The target, S-adenosylmethionine decarboxylase proenzyme: MTNALGRHVLLEFYGCPPETLTSTDYVEDVLVGAARVSNAHIVNHLFHQFLPYGVSGVVVIEESHYTIHTWPEHGYAAIDLFTCSDDVDVEVAIQYLKDHFKPSKIEKVEVDRGVNFKLEAV

The starting design, an 89-residue minibinder: GRPLTLRELVEETNRALDEFEDMEDAEKEAERRALARYYRERGIPFSEEFVRELAEEFGPDVAISFLLRLAAAARVIGGEPALSFRRSQ

The two are predicted to dock like this:
Amino acid sequence: MTNALGRHVLLEFYGCPPETLTSTDYVEDVLVGAARVSNAHIVNHLFHQFLPYGVSGVVVIEESHYTIHTWPEHGYAAIDLFTCSDDVDVEVAIQYLKDHFKPSKIEKVEVDRGVNFKLEAV
Amino acid sequence: GRPLTLRELVEETNRALDEFEDMEDAEKEAERRALARYYRERGIPFSEEFVRELAEEFGPDVAISFLLRLAAAARVIGGEPALSFRRSQ
Repeated sequence: MTNALGRHVLLEFYGCPPETLTSTDYVEDVLVGAARVSNAHIVNHLFHQFLPYGVSGVVVIEESHYTIHTWPEHGYAAIDLFTCSDDVDVEVAIQYLKDHFKPSKIEKVEVDRGVNFKLEAV
Repeated sequence: GRPLTLRELVEETNRALDEFEDMEDAEKEAERRALARYYRERGIPFSEEFVRELAEEFGPDVAISFLLRLAAAARVIGGEPALSFRRSQ
């Protein structure tokens, strides 16, 4: 355990059925849902479909934010979960995302953030 | 060069975010605009209006985080222009 100000979980989802990654409404529902089941307190969220296909979005939570970018034509989603709260259960969020985007392969990296920043600010 | 590992990608992304978090707000906004212009010149698809909305609603750190990950993700899938190294000034 360090003096980190927060955590960053970077997720790479591969082999997702394209239909789970195409609808702006569905992708929004899933990422918002992941925030809710992880006990994050949602402040707001914004999602947008970009050309030629794909959804990008952000769910802002009280302590930080979750982001997603999808490429349905590649079955790929890039997901980042940033959090500063011990109350947020990132593992529950990850499982929820897996259940709803249904990747066949996942890569994950988790790191602490802001260790040096916290010490300097005081 | 060889492709970045996922760990290297995360570390590079977080280093960039930490640097931006230390900037003054006006400098952050200038960097966000420069990054968006860089992506447009490389043909990386994104919505400038959406990014501006993110910055206005949630601040430049959220918008910068979004843009950095978009570029990194496009590089991972190999179907989009890779980021060129920004000239260090």

The site was a face of the target's β-sheet. Binder helix 1 lay on target L10, V109 and V111 and made salt bridges to R113, while helix 3 covered target L46, V58 and V60. Helix 4 ran from target H65 past H69 to W71 and Y76, with binder R69 pairing with target E12 and D80. All structures, and all gains or losses in binding, were computed rather than measured. Each round modified the best design so far, called the parent.

Round 1 introduced E53F and A73K, and the variant was predicted to bind far more weakly. Binder E53 had rested on target L46, and binder A73 on target W71 and Y76. A long, charged lysine may not fit where a methyl group met those rings, but no reliable complex was obtained, and the two changes could not be separated.

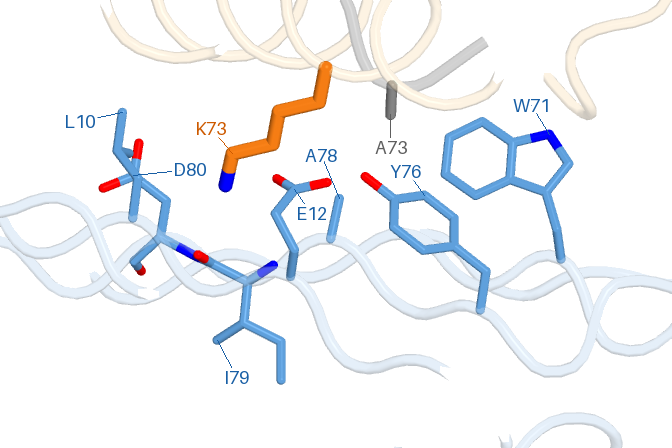
A73K near target W71, Y76 and A78, with the old side chain in gray, the new one in orange and target residues in blue. Dashes in these pictures mark polar contacts in a single prediction; the text counts only contacts that most of the models share.

In round 2, V62I and V76R improved the modelled interface. Binder V62 had only grazed target V58 and H65, whereas the larger isoleucine settled against H65. Binder position 76 traded its contact with target Y76 for salt bridges to target E12 and E107. Better filling, charge pairing or both may have outweighed the loss of binder N14's hydrogen bonds to target H8 and R113. This variant became the parent.

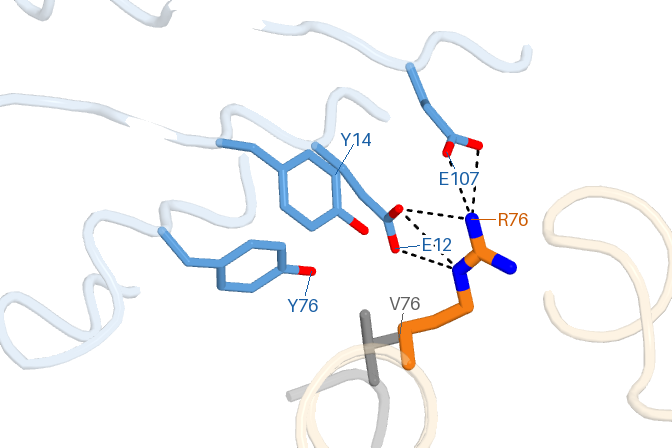
V76R with target E12, Y14, Y76 and E107.

Round 3 combined A73P with the reversion R76V and underperformed badly in silico. The valine touched target Y14 and Y76 but gave up both salt bridges, and the proline kept target Y76 while losing W71. Proline lacks the backbone NH that a helix uses for hydrogen bonding, so strain in helix 4 may have added to the cost.

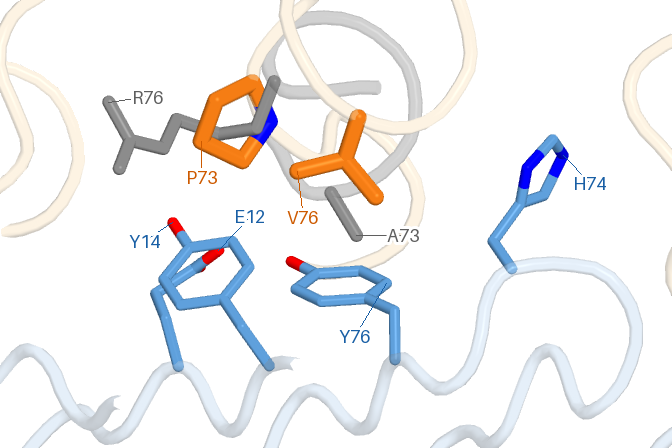
R76V and A73P near target E12, Y14, H74 and Y76, with the old binder laid onto the new pose.

With F46D and F66T, round 4 gave what was expected to be a much weaker binder. Binder F46 had made only glancing contact with target F50 and H69, while binder F66 lay against H69. The variant could not be placed reliably. Replacing two aromatic rings with small polar groups may have disturbed the binder's own packing as well as the interface.

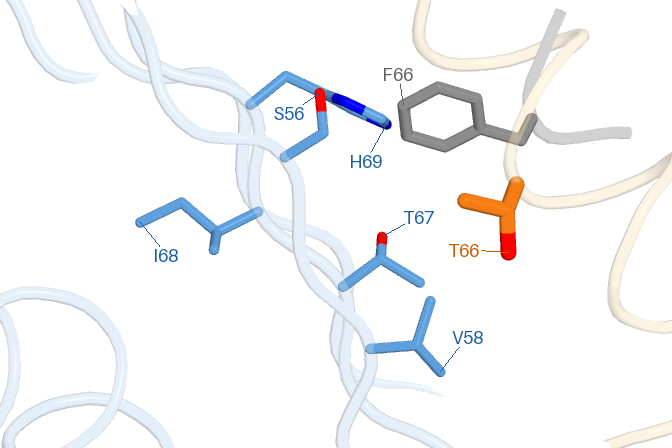
F66T with target S56, V58, T67 and H69.

Round 5 paired F46L with A73P, and predicted binding was far weaker. No dependable model showed what became of binder F46's slight contacts or of binder A73's fit against target W71 and Y76. The proline, shared with round 3, was a reasonable suspect, although it was not tested alone.

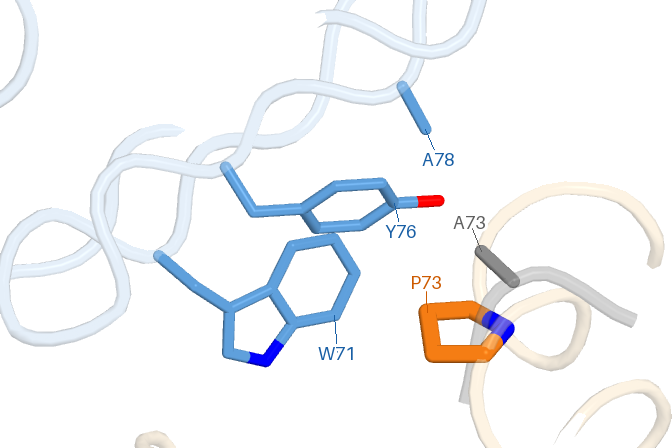
A73P with target W71, Y76 and A78.

L6P, E21Q and P45Y came in round 6, where the modelled interface deteriorated sharply. Binder L6 had nestled among target L10, E12, E107 and V109, a patch that proline hardly reached. Binder P45's contact with target F50 and its backbone hydrogen bond to target H69 vanished with tyrosine, and the binder shifted. Position 21 had no stable contact before or after, which pointed toward the other two changes.

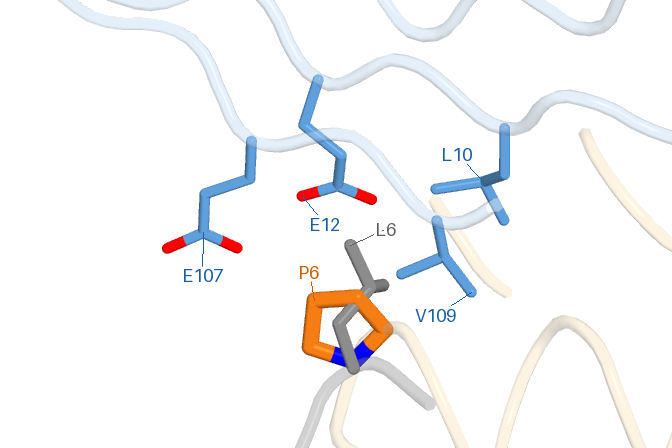
L6P with target L10, E12, E107 and V109.

The round 7 variant, carrying S47T, L54E and R76D, was predicted to bind much more weakly. Binder S47 had been marginal, but L54 had covered target V58 and R76 had paired with target E12 and E107. A carboxylate on a nonpolar patch and another beside two glutamates would both be unfavorable, though there was no trustworthy pose to confirm either.

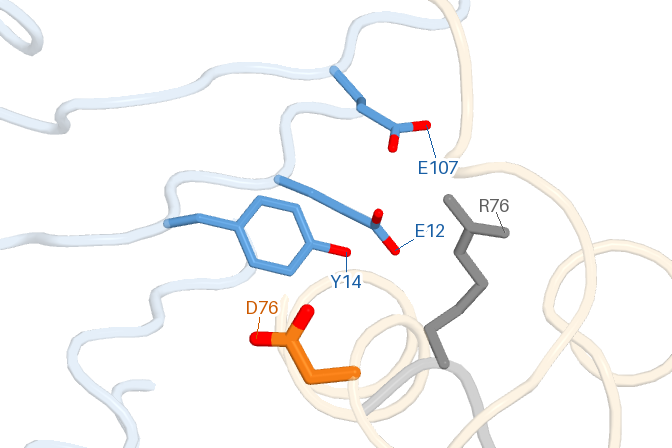
R76D near target E12, Y14 and E107, with the variant laid onto the parent's pose.

Round 8 tried L17Y, P45H and L70S, which heavily underperformed the parent in silico. Binder L17 had no persistent contact in that parent, P45 met target F50 and H69, and L70 lay on target H69 and W71. The variant's placement was uncertain, so lost packing on these rings was only a possible cause.

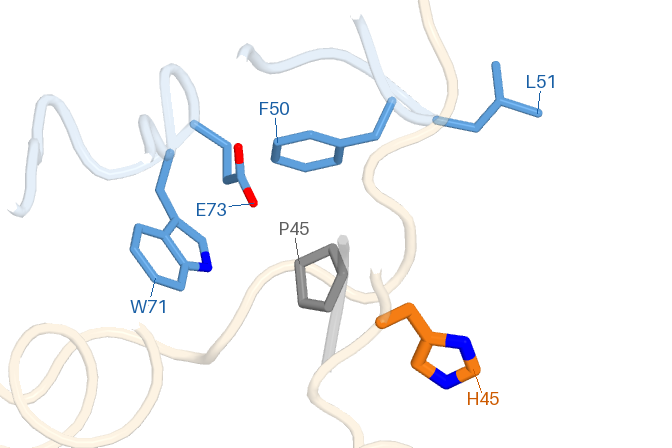
P45H near target F50, L51, W71 and E73, with the variant laid onto the parent's pose.

In round 9, L70S and R76N yielded a design expected to be a far weaker binder. Serine scarcely reached target H69 and W71, which the leucine had covered. Asparagine made a hydrogen bond to target E12 in place of the salt bridges to E12 and E107. Both shorter side chains offered the target less, and either could have contributed.

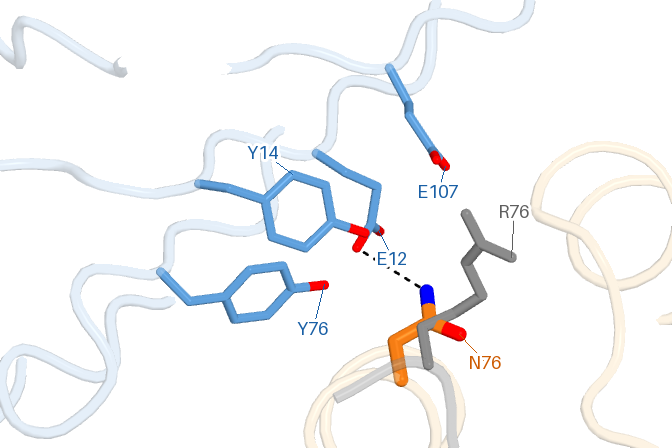
R76N with target E12, Y14, Y76 and E107.

Predicted binding weakened in round 10 with R7F and L17I. Binder R7 had leaned on target V109, but phenylalanine found no lasting partner, and I17 merely brushed target R113. The pose shifted, and binder E53 left target L46. Here a more hydrophobic side chain did not bring more packing.

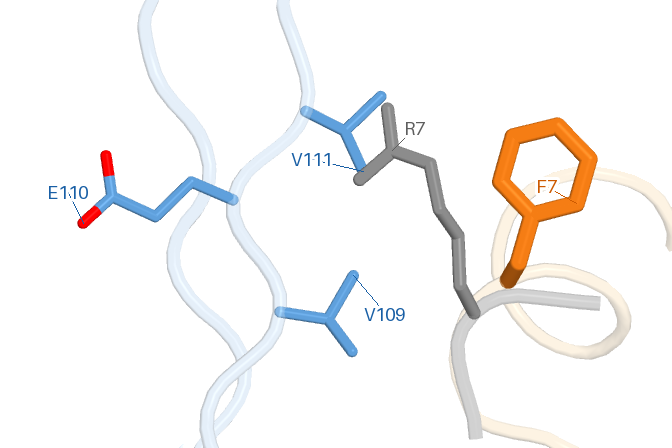
R7F with target V109, E110 and V111.

Round 11 brought L17F and L54Q, and the modelled interface deteriorated severely. Binder L17 had no regular contact to lose, whereas L54 had sat on target V58. No convincing complex emerged. Together with round 7, this suggested that polar side chains suit position 54 poorly.

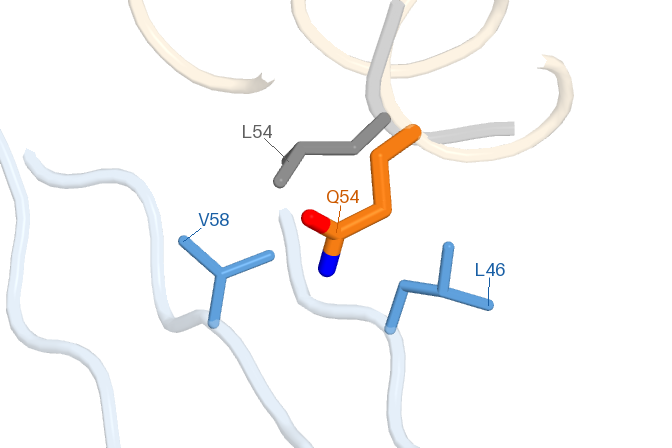
L54Q with target L46 and V58.

The round 12 design, with E24D, Y39L and G78F, outperformed the parent in silico. Binder positions 24 and 39 had no sustained target contact in either form. Neither had G78, but phenylalanine there reached from helix 4 to target W71 and H74, while binder L70 lost touch with W71. The new aromatic packing was the most visible explanation, though the other changes may have acted within the binder. All three were carried forward.

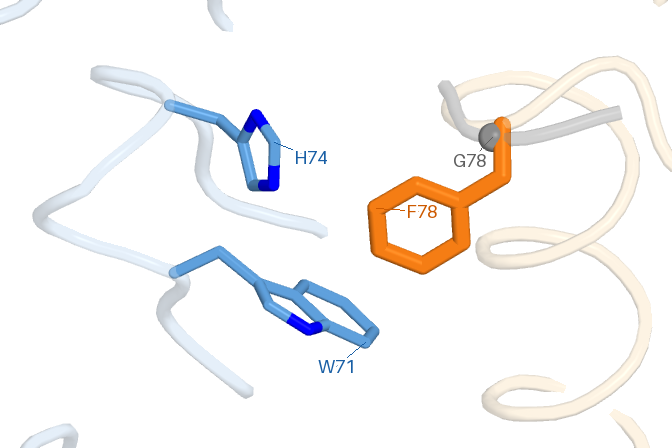
G78F with target W71 and H74.

Round 13 made the changes L6V, D18S and F66L, and the result was expected to be a weaker binder. The shorter valine lost target L10, and serine gave up the salt bridge to target R113. Binder L66 stayed on target H69 and gained a backbone hydrogen bond to it, but no longer covered target S56 and T67. The cost may have been spread over several of these losses.

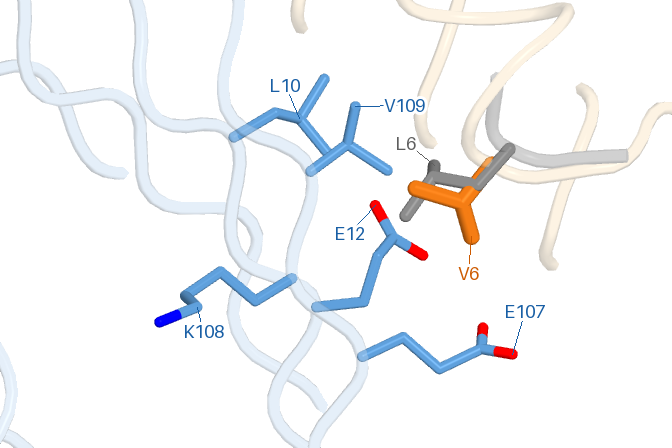
L6V with target L10, E12, E107 and V109.

With L54V and I77Y, the round 14 variant was predicted to bind more tightly. Binder V54 only skimmed target L46 and V58, a looser fit than leucine's on V58. Binder Y77 kept the isoleucine's contacts with target H74 and Y76 and exchanged W71 for Y14. The tyrosine's reach across this aromatic patch plausibly helped, but was not isolated. Binder R76 lost its salt bridge to target E12, and the variant became the parent.

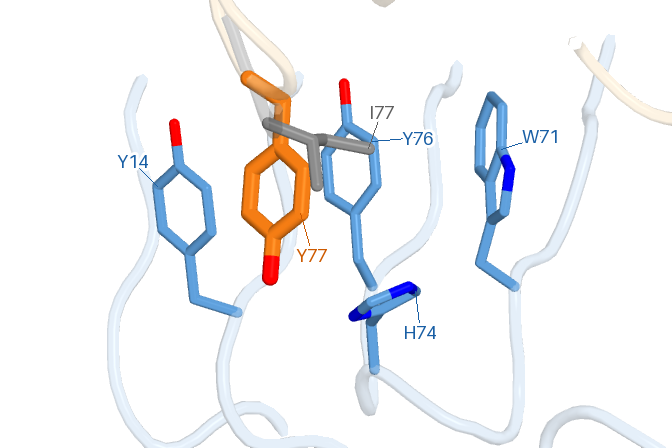
I77Y with target Y14, W71, H74 and Y76.

In round 15, F66V and R76V left predicted binding about the same. Binder position 66 gave up packing on target S56 and H69 for a backbone hydrogen bond to H69, and position 76 lost its salt bridge to target E107. New contacts, including binder L17 on target F82 and binder L70 on target W71, may have compensated. The parent was retained.

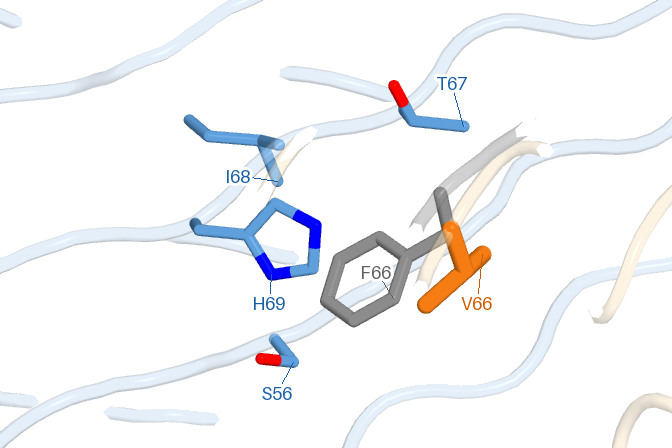
F66V with target S56, T67 and H69.

Round 16, with E57K and R76V, roughly matched the parent in silico. Binder position 57 held no stable contact with either charge, and V76 lay just within reach of target E12 and Y14, without the bridge to E107. As in round 15, the arginine seemed dispensable in this parent, perhaps because it had already let go of target E12. Neither change was kept.

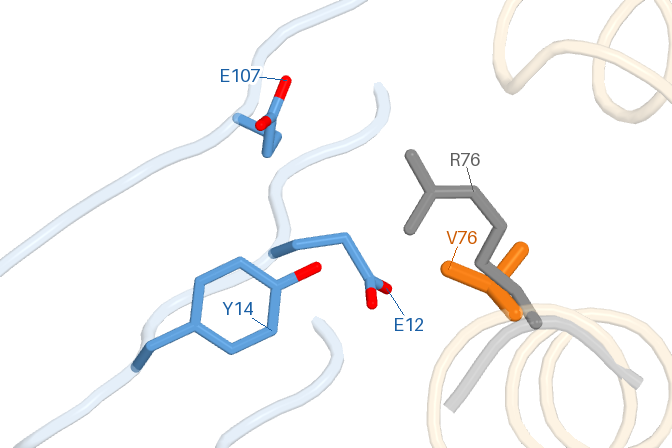
R76V with target E12, Y14 and E107.

The modelled interface deteriorated in round 17, after E21D, R69M and L70I. Binder D21 preserved the salt bridge to target R113, and I70 touched target W71 as well as H69. Methionine fitted against target L10, T67, I68, A78, I79 and D80, but lacked arginine's salt bridges to E12 and D80 and its hydrogen bond to the target L11 backbone. Broader packing apparently did not make up for those polar interactions.

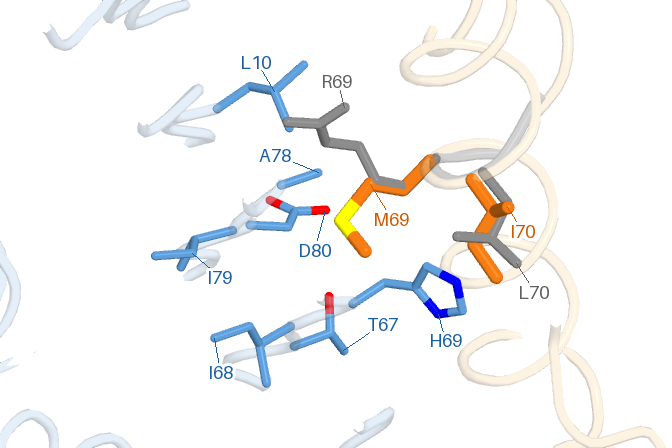
R69M and L70I with target L10, T67, H69, A78 and D80.

Round 18 combined L17A, E21D and R69E, and the variant was predicted to bind far more weakly. Binder A17 hardly reached target R113, and this time D21 made no salt bridge to it. Binder E69 formed hydrogen bonds to target H65 and T67 but placed its negative charge next to target D80. Repulsion where there had been attraction probably contributed, alongside the looser hold on R113.

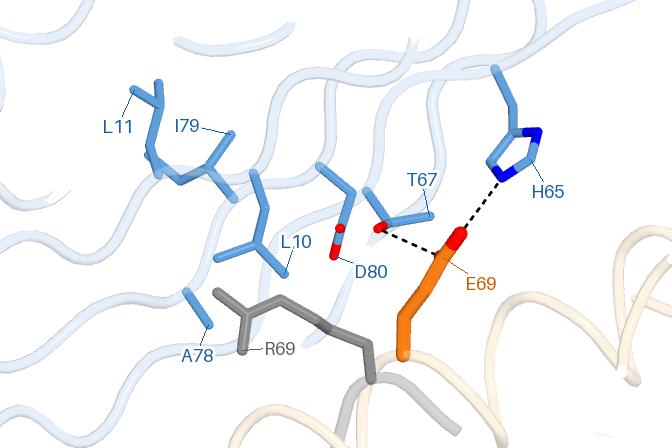
R69E with target L10, H65, T67 and D80.

The best design overall came from round 14 and far outperformed the starting design in silico. It carried E24D, Y39L, L54V, V62I, V76R, I77Y and G78F.

Its sequence: GRPLTLRELVEETNRALDEFEDMDDAEKEAERRALARYLRERGIPFSEEFVREVAEEFGPDIAISFLLRLAAAARRYFGEPALSFRRSQ

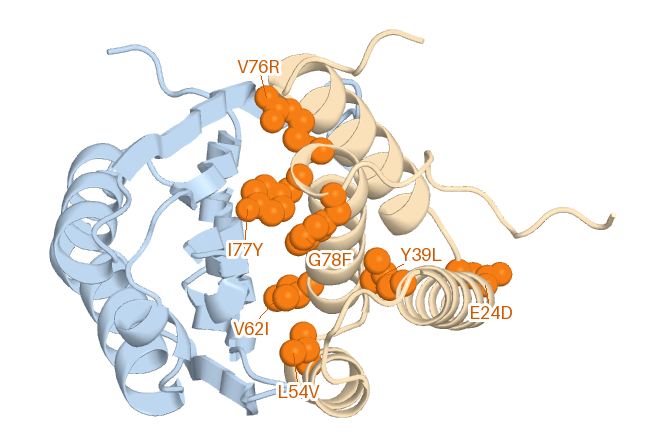
The whole final complex, with the target in pale blue, the binder in pale orange and the side chains that differ from the start as orange spheres.

Because changes always came in groups, preferences at single positions remain inferences. The predictions favored arginine at binder position 69, pairing with target E12 and D80, over methionine or glutamate. They also favored aromatic residues at 77 and 78 against target Y14, W71, H74 and Y76, with a small alanine at 73 and nonpolar residues at 62 and 70. Arginine at binder 76 complemented target E107, although variants with valine there, or at both 66 and 76, held level once Y77 and F78 were present.

On helix 1, the favored designs kept L6 and V10 on the patch around target L10 and V109, R7 on target V109, and acidic residues at 18 and 21 near target R113. They also kept binder P45 against target F50, and binder F50 and F58, which were never varied, over target L46 and V58, with leucine or valine at 54. The predictions disfavored variants with proline at helical positions 6 or 73, lysine at 73, polar residues at 54, 66 or 70, large rings at 45, or a negative charge at 69 or 76 facing the target's acidic residues.